Editing a helical minibinder against an HTH HARE-type domain

The target was an HTH HARE-type domain-containing protein from a candidate division WOR-3 bacterium, and the sequence used may be one domain of it. Helix-turn-helix domains are best known for binding DNA. The binder was a minibinder of 92 residues built from helices.

Target sequence: MTFKDAVAKVLTTHDGPMHTCDIWAAIVRNGLYEGKGKTPYRTMTSQLITDIARRGERSRFVRVGFGLYGLRKRGHRAPARS

Starting binder sequence: SSEEEAGEIAADILDARYMEEYAKKRDPEMARKIRRFVERGYRRLAELEKEDPRVKDLIELAKQPVPPEEVERGREMLEKLYGKTLDYFNNQ

A model of the two together, with the target as the first chain:
């Protein structure tokens, strides 16, 4: 499971946006991370902001404040990821 | 990688710019220290763009205006982190 998939899973089960520290805590608590790299929290944050910068309106994610990320309003589910 | 480092820097810049806005009227000296940190980050992003042109999108995002409603939405976290922000920038 990628970091972005883990973040999406956490945000899907939460009602509303979450701070990155709370998202990371939920990922760790639920065993969703791969345990790679020396700075997994920063890697997660980098992947979120890069996805938003690259995809804009197409990103699953939105940044809505200081450290605060949520899921973009969408239909029932995202397009297939293959 | 250049893209991963750029993403980390862009995220730092965006959060720092929220903290700068929070600090402007409360602690102007700290706001100036945060501004210098942000400017160093922009310079590093420009270097990374030379290695990977895709960094341009991150630069554009990191320079977008900071909406007041977004600052207010994060106020509680900003207030919690203010003490750590002082420690960080005073120990740079």
């Amino acid at each position: 499971m990628t970091f972005k998939d883990a973040v999406a899973k956490v945000l899907t089960t939460h009602d509303g946006p979450m701070h990155t520290c709370d998202i990371w805590a939920a990922i760790v608590r639920n065993g969703l991370y791969e345990g790679k790299g020396k700075t997994p929290y920063r890697t997660m944050t980098s992947q979120l902001i890069t996805d938003i910068a690259r995809r804009g309106e197409r990103s699953r994610f939105v940044r809505v404040g200081f450290g605060l990320y949520g899921l973009r309003k969408r239909g029932h589910r995202a397009p297939a990821r293959s | 990688s250049s893209e991963e480092e750029a993403g980390e820097i862009a995220a730092d810049i965006l959060d720092a710019r929220y903290m700068e806005e929070y600090a402007k009227k409360r602690d102007p000296e700290m706001a100036r220290k945060i501004r210098r940190f942000v400017e160093r980050g922009y310079r590093r992003l420009a270097e990374l763009e030379k290695e990977d042109p895709r960094v341009k999108d991150l630069i554009e995002l990191a320079k977008q205006p900071v909406p007041p409603e977004e600052v207010e939405r994060g106020r509680e976290m900003l207030e919690k982190l203010y003490g750590k922000t002082l420690d960080y920038f005073n120990n740079q």

The effects described here were computed from predicted structures and their modelled interfaces; nothing was measured in a laboratory.

In the starting design, three binder helices met the target. Helix 1 carried most of the charge: Glu3 formed a salt bridge with target Arg54, Glu8 and Asp12 did the same with target Arg42, and Asp15 hydrogen-bonded to the backbone of target Gly67. Tyr18, further along that helix, lay against target Arg63, Gly65 and Phe66. Helix 3 placed Leu58 and Leu61 on target Ile49 and Ala53. Helix 4 covered the target's strands and a nearby loop, with Met77, Leu78 and Leu81 all touching Phe66. Each design below was made from the running best and compared with it.

The first edit was Asp15Asn, on helix 1. It was predicted to weaken binding greatly, so the starting design remained the running best. Asp15 had touched target Phe66 and hydrogen-bonded to the backbone of Gly67. Asparagine is nearly the same size but has no charge, and the model no longer settled on a reliable arrangement. The lost negative charge may have mattered on a surface this rich in arginine.

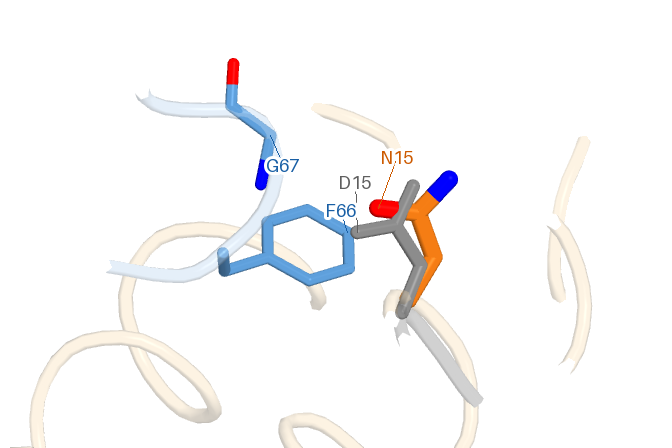
Close-up of Asp15Asn laid onto the earlier design's pose, with the old side chain in gray, the new one in orange and target residues Phe66 and Gly67 in blue. These views use one predicted model apiece and draw its polar contacts as dashes; the text counts only contacts that most of the models share.

Next came Gly7Ile, near the start of helix 1. This edit, too, was predicted to weaken binding greatly, and it was not kept. Gly7 had only grazed target Ser46, Ile49 and Thr50, which suggests a close approach between the two proteins. Isoleucine adds a branched side chain there, and probably had too little room. No dependable pose was predicted.

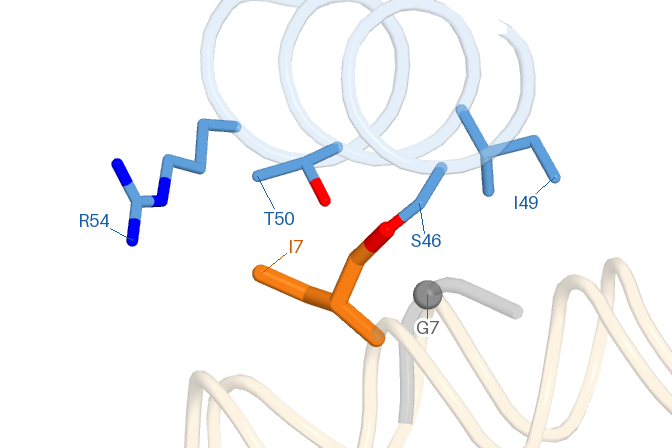
Close-up of Gly7Ile beside target residues Ser46, Ile49, Thr50 and Arg54.

Another design combined Leu14Asp and Asp15Lys on helix 1 with Val55Tyr on helix 3. Together they were predicted to weaken binding severely, and the running best stood. Leu14 had rested on target Arg63, Asp15 had made its contacts with Phe66 and Gly67, and Val55 had no steady contact. The predicted complex lost its definition, so the contacts cannot divide the blame. Putting a positive lysine near Arg63 is one plausible problem.

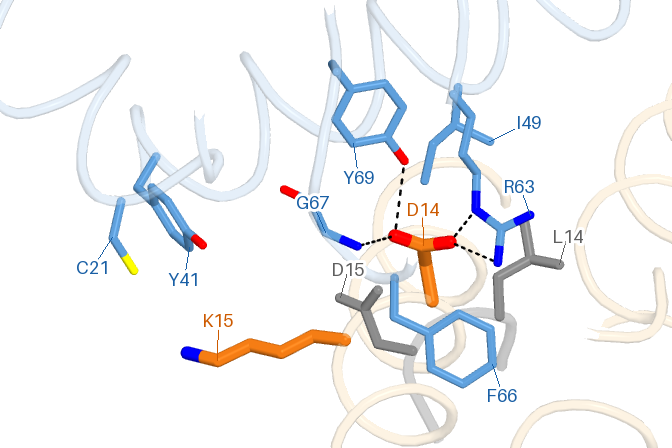
Close-up of Leu14Asp and Asp15Lys near target residues Ile49, Arg63, Phe66 and Gly67.

Met77Gly, on helix 4, was tested alone. It was predicted to weaken binding, though less drastically, and was dropped. Met77 had covered target His19 and Phe66, whereas glycine, with no side chain beyond a hydrogen, kept only a faint contact with Phe66. The likely cost was lost hydrophobic contact.

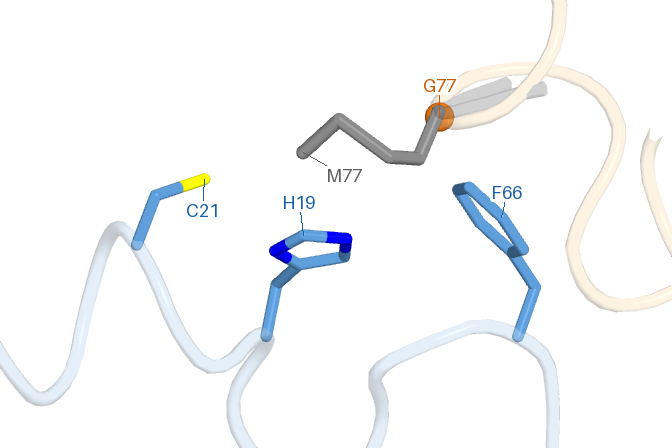
Close-up of Met77Gly with target residues His19, Cys21 and Phe66.

The same position was then given a large aromatic ring, in Met77Phe. Predicted binding was essentially unchanged, and methionine stayed in the running best. Phenylalanine touched the same two target residues, His19 and Phe66. It seems that either bulky, nonpolar side chain could fill this site.

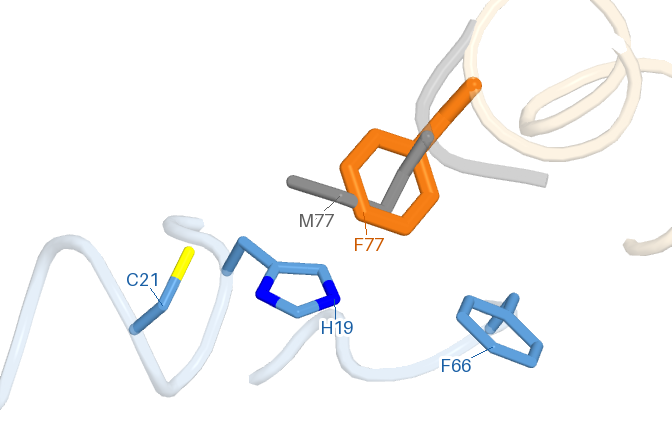
Close-up of Met77Phe with target residues His19, Cys21 and Phe66.

A further design joined Asp12Ser on helix 1, Asp57Gly on helix 3 and Leu78Glu on helix 4. The set was predicted to weaken binding greatly, and none of it was carried forward. Asp12 had paired with target Arg42, Asp57 had leaned on Ala53, and Leu78 had covered Phe66. Serine cannot form a salt bridge, glycine offers almost no surface, and glutamate puts charge beside an aromatic ring. Any of these could have contributed, but with no trustworthy pose they cannot be separated.

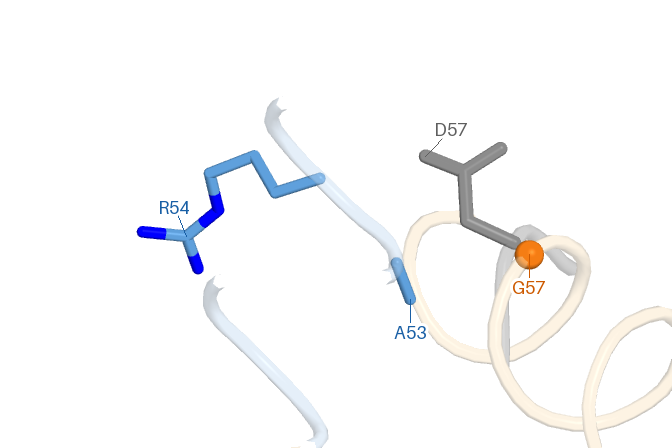
Close-up of Asp57Gly near target residues Ala53 and Arg54.

Tyr18Phe, on helix 1, removed a single hydroxyl group. It was predicted to leave binding about the same, and tyrosine was retained. The hydrogen bond from Tyr18 to target Arg63 disappeared, but the ring still lay against Arg63, Gly65 and Phe66. That hydrogen bond therefore appeared to add little in this setting.

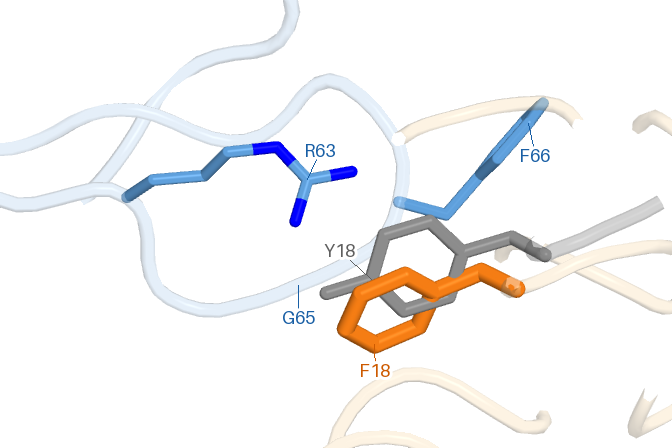
Close-up of Tyr18Phe with target residues Arg63, Gly65 and Phe66.

Met19Trp on helix 1 was combined with Arg73Trp and Leu78Val on helix 4. The combination was predicted to weaken binding, leaving the running best as it was. Trp19 gained contact with target Phe66, and Trp73 reached Leu68, Ala78 and Pro79, while Val78 kept its place on Phe66. What vanished was the hydrogen bond from Arg73 to the backbone of target Val64. That loss may have outweighed the added contact, although the three edits were never separated.

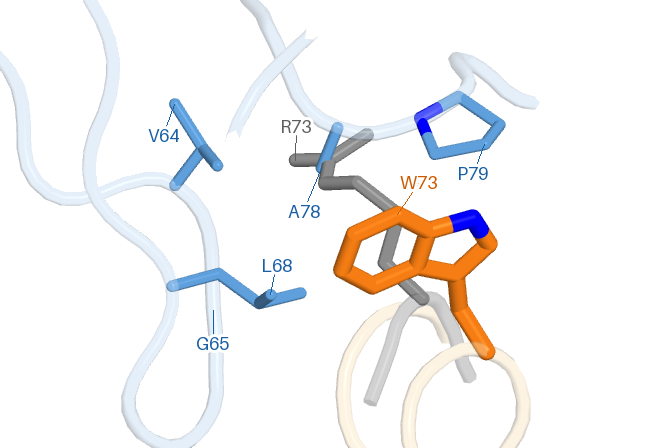
Close-up of Arg73Trp with target residues Val64, Gly65, Leu68, Ala78 and Pro79.

The next design held Gly7Ala on helix 1 and Arg54Ser and Asp57Glu on helix 3. It was predicted to weaken binding, and all three edits were set aside. Ala7 pressed on target Ser46, Ser54 lost touch with the target, and Glu57 only skimmed Ala53 and Arg54. Binder Arg54 had sat close to target Arg54, two positive charges together, yet replacing it within this set brought no predicted gain. Backbone hydrogen bonding from Glu4 to Ser46 was also lost, as was the bond from Arg73 to Val64's backbone. The contacts do not show which edit was responsible.

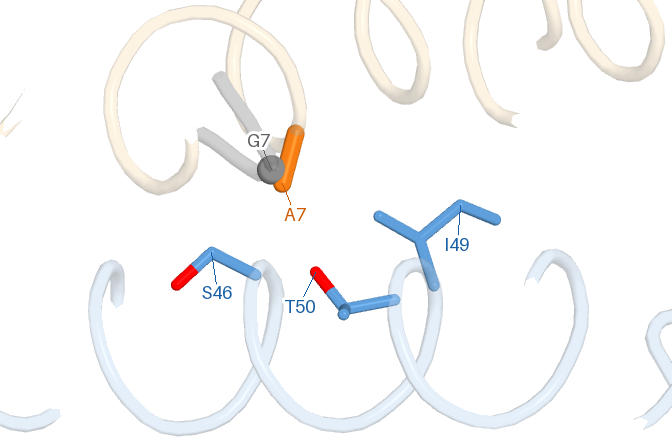
Close-up of Gly7Ala near target residues Ser46, Ile49 and Thr50.

Tyr42Phe on helix 2 was then joined by Leu81Tyr and Thr85Leu on helix 4. The trio was predicted to strengthen binding, and all three edits were carried into a new running best. Residue 42 made no steady target contact before or after. Tyr81 kept the contact with target Phe66 and added His19, while Leu85 gained a contact with Phe66 that Thr85 had lacked. More aromatic and hydrophobic surface around Phe66 is a reasonable explanation, though the edits were not tested singly. The gain came despite losing the hydrogen bond from Arg73 to Val64's backbone.

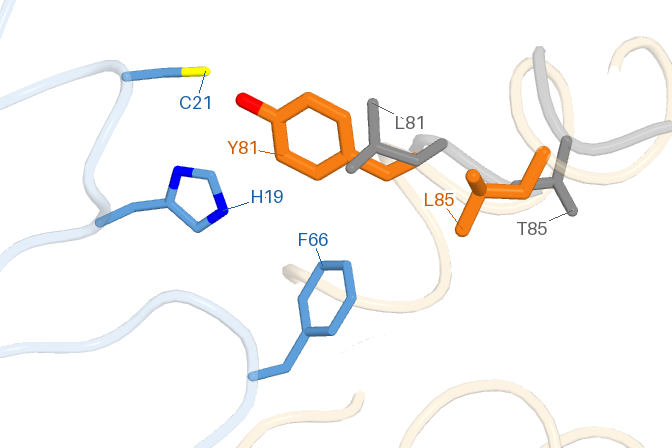
Close-up of Leu81Tyr and Thr85Leu around target residues His19, Cys21 and Phe66.

Leu58Tyr, on helix 3, followed. It was predicted to weaken binding greatly, and the running best kept its leucine. Leu58 had nestled against target Ile49, Thr50 and Ala53. Tyrosine is larger and carries a polar hydroxyl, so it probably fitted this mostly nonpolar patch poorly. The modelled complex became unreliable.

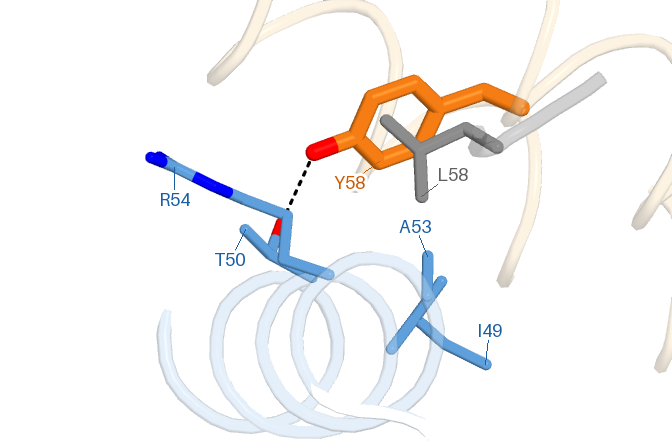
Close-up of Leu58Tyr with target residues Ile49, Thr50, Ala53 and Arg54.

Position 18 on helix 1 was revisited with Tyr18Asp. This single edit was predicted to strengthen binding greatly, and it was carried forward. In the running best, Tyr18 had rested on target Arg63, Gly65 and Phe66. Asp18 instead formed a salt bridge with Arg63 and a hydrogen bond to the backbone of Phe66, while still touching Phe66. Elsewhere, Glu70 now paired with Arg63, and Arg73 regained its hydrogen bond to Val64's backbone. Opposite charges meeting at Arg63 offer the simplest explanation.

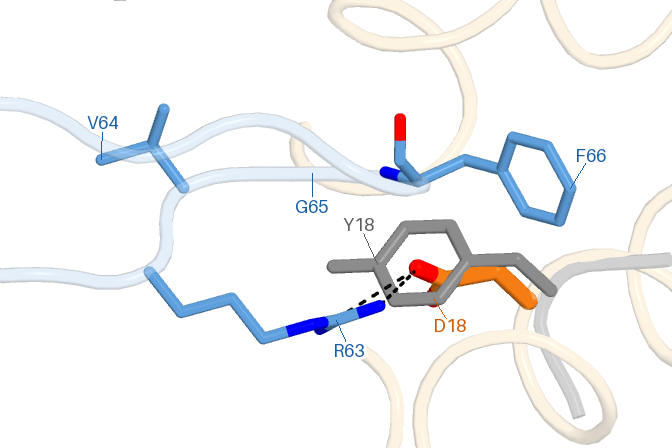
Close-up of Tyr18Asp with target residues Arg63, Val64, Gly65 and Phe66.

Another set brought together Leu14Glu on helix 1, Val55Ile on helix 3 and Glu70Lys on helix 4. It was predicted to weaken binding greatly, so nothing changed in the running best. Leu14 had covered target Ile49 and Arg63, Val55 had just brushed Arg54, and Glu70 had formed a salt bridge with Arg63. Lysine at 70 would replace that attraction with repulsion, a likely contributor. Without a dependable pose, the separate effects remain unknown.

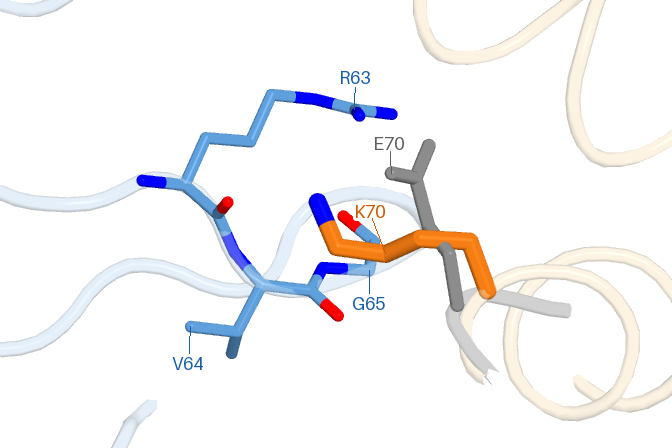
Close-up of Glu70Lys laid onto the earlier design's pose, with target residues Arg63, Val64 and Gly65.

Asp15Ile on helix 1, Asp57His on helix 3 and Met77Trp on helix 4 were tried together. They were predicted to weaken binding greatly, and none was kept. Asp15 had by then formed a salt bridge with target Arg63 as well as its contacts with Phe66 and Gly67; Ile15 had none of these and touched Tyr41 instead. His57 kept Ala53 but lost Arg54, and Trp77 exchanged Phe66 for Leu68 while keeping His19. The whole binder shifted, and Glu4 lost its hydrogen bonds to Thr43 and Ser46. Losing the charge at 15 probably hurt, but the other edits may have too.

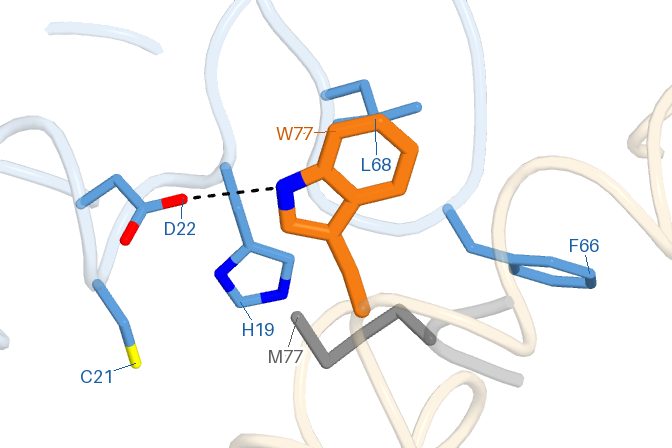
Close-up of Met77Trp with target residues His19, Cys21, Asp22, Phe66 and Leu68.

The following design contained Glu4Tyr on helix 1, Leu61Met on helix 3 and Leu78Lys on helix 4. It was predicted to weaken binding, and the running best was unchanged. Tyr4 actually gained contacts, hydrogen-bonding to target Thr39 and Thr43 and touching Ser46. Met61 traded Ile49 for Ile52 while holding Ala53, and Lys78 still lay on Phe66. Several helix 1 contacts faded, including those of Ala11 and Leu14 with Ile49. Thinner hydrophobic cover over Ile49 may be part of the answer, but no single edit can be blamed.

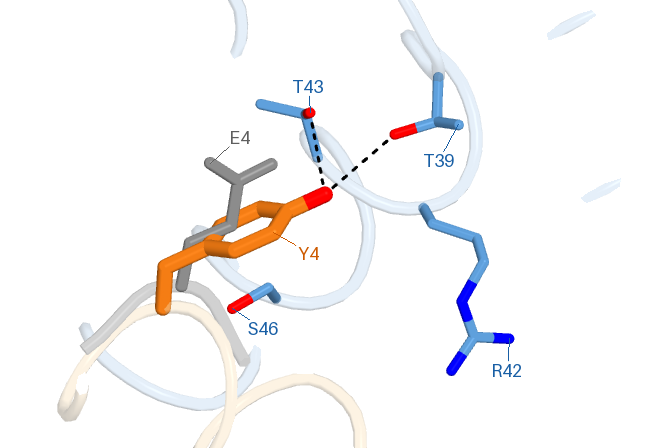
Close-up of Glu4Tyr with target residues Thr39, Arg42, Thr43 and Ser46.

Met19Phe and Ala23Leu on helix 1 were paired with Asp57Glu on helix 3. The group was predicted to strengthen binding, and all three edits joined the running best. Phe19 gave up Met19's contact with target Phe66, and residue 23 had no steady contact either way. Glu57 kept Asp57's contacts with Ala53 and Arg54 and added a salt bridge with Arg54. That new charge pair is the clearest interface gain, though the same edit had appeared earlier in a set predicted to bind less well. Its own share therefore stays uncertain.

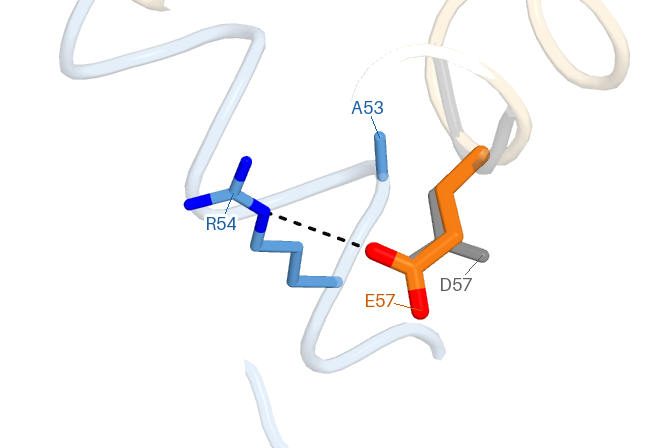
Close-up of Asp57Glu with target residues Ala53 and Arg54.

Asp18Ser then tested position 18 on its own again. It was predicted to weaken binding, and aspartate stayed. Serine still touched target Phe66, but the salt bridge with Arg63 and the hydrogen bond to Phe66's backbone were gone. Serine is small and polar but uncharged, so the result fits a useful role for the negative charge.

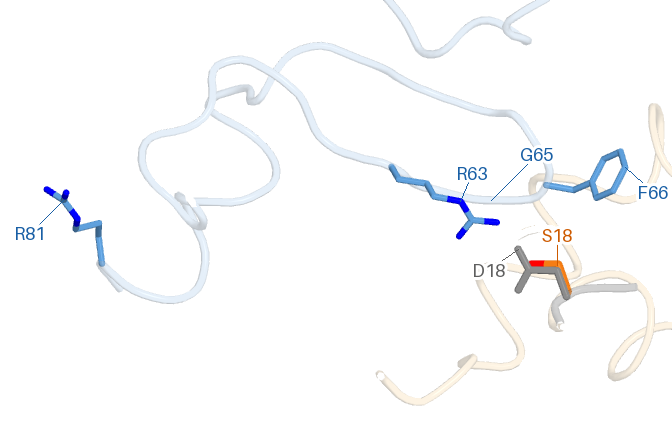
Close-up of Asp18Ser with target residues Arg63, Gly65, Phe66 and Arg81.

Asp18Tyr on helix 1 was combined with Arg73Lys and Met77Leu on helix 4. Together they were predicted to weaken binding greatly, and the running best held. Tyr18 touched target Gly65 and Phe66 but could not replace the salt bridge with Arg63. Lys73 lost all steady contact, including the hydrogen bond to Val64's backbone, and Leu77 kept Leu68 but not His19. Salt bridges made by Glu57 and Glu70 disappeared as well. The missing charge at 18 probably contributed, with the other two edits inseparable from it.

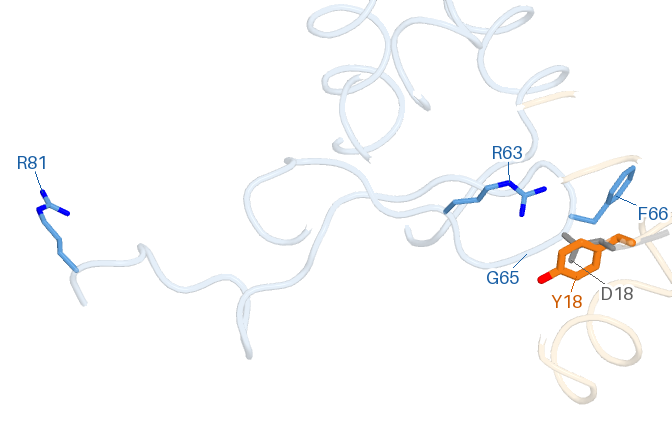
Close-up of Asp18Tyr with target residues Arg63, Gly65, Phe66 and Arg81.

The last edit was Gly74Leu, on helix 4. It was predicted to weaken binding greatly, and it was not adopted. Gly74 had barely met target Phe66 and Leu68, while Leu74 pressed on Val64, Gly65 and Phe66. Yet Asp15 lost its contact with Phe66, Glu70 its salt bridge with Arg63, and Arg73 its hydrogen bond to Val64's backbone. The bulkier side chain probably disturbed better contacts around it.

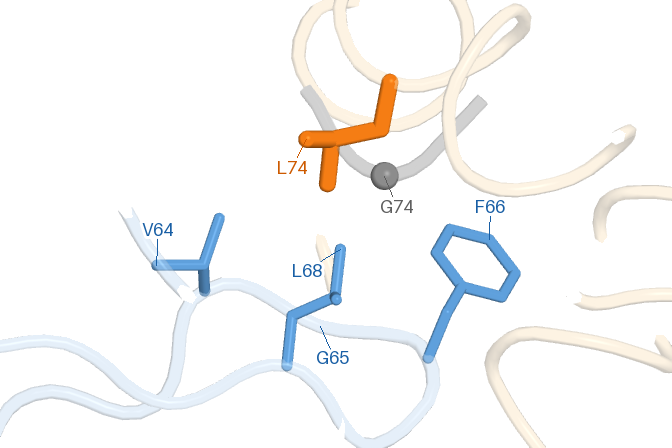
Close-up of Gly74Leu, with the old binder laid onto the new pose, near target residues Val64, Gly65, Phe66 and Leu68.

The overall best was therefore the design that gained Met19Phe, Ala23Leu and Asp57Glu, on top of Tyr18Asp and the earlier Tyr42Phe, Leu81Tyr and Thr85Leu. Its binding was predicted to be much stronger than the starting design's, with a confidently modelled interface.

Final binder sequence: SSEEEAGEIAADILDARDFEEYLKKRDPEMARKIRRFVERGFRRLAELEKEDPRVKELIELAKQPVPPEEVERGREMLEKYYGKLLDYFNNQ

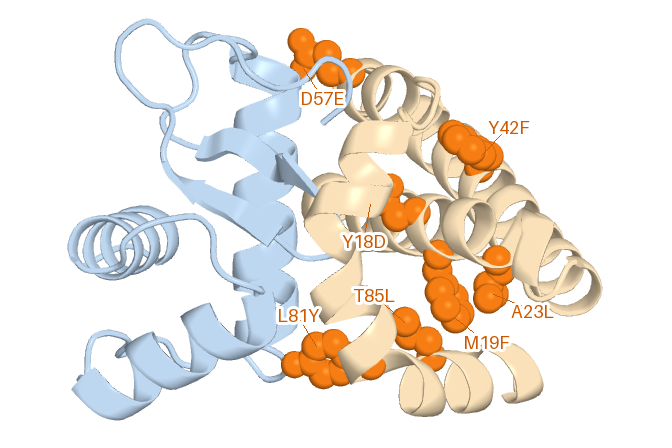
The whole final complex, with the target in pale blue, the binder in pale orange and the side chains that differ from the start shown as orange spheres.

Taken together, the predictions favored a binder that set negative charge against this target's arginines. Binder Asp18 had the clearest support: aspartate there, facing target Arg63, did better than tyrosine or serine when each was compared alone. Asp15 also seemed to need its charge, since even asparagine was costly. Glu8 and Asp12 facing Arg42, Glu3 and Glu57 facing Arg54, and Glu70 facing Arg63 fit the same pattern, but their individual worth was not isolated.

The predictions also favored nonpolar side chains shaped to their sites. Leucine suited position 58, over Ile49, Thr50 and Ala53, where tyrosine did not. Position 77, near His19, wanted bulk: methionine and phenylalanine were about equal and glycine was worse, while tryptophan and leucine were tried only in failing combinations. Tyr81 and Leu85 came with a predicted gain, but as part of a set. Arg73 is worth keeping for its hydrogen bond to Val64's backbone, although that bond was absent from one design that gained.

What to avoid, on these predictions, is bulk where the helices run close to the target, as with isoleucine at Gly7 or leucine at Gly74. Positive charge near Arg63 also looks risky, though lysine at 15 and 70 was tested only alongside other edits. Finally, extra contact alone was a poor guide: several designs touched more of the target in one place and were still predicted to bind less well.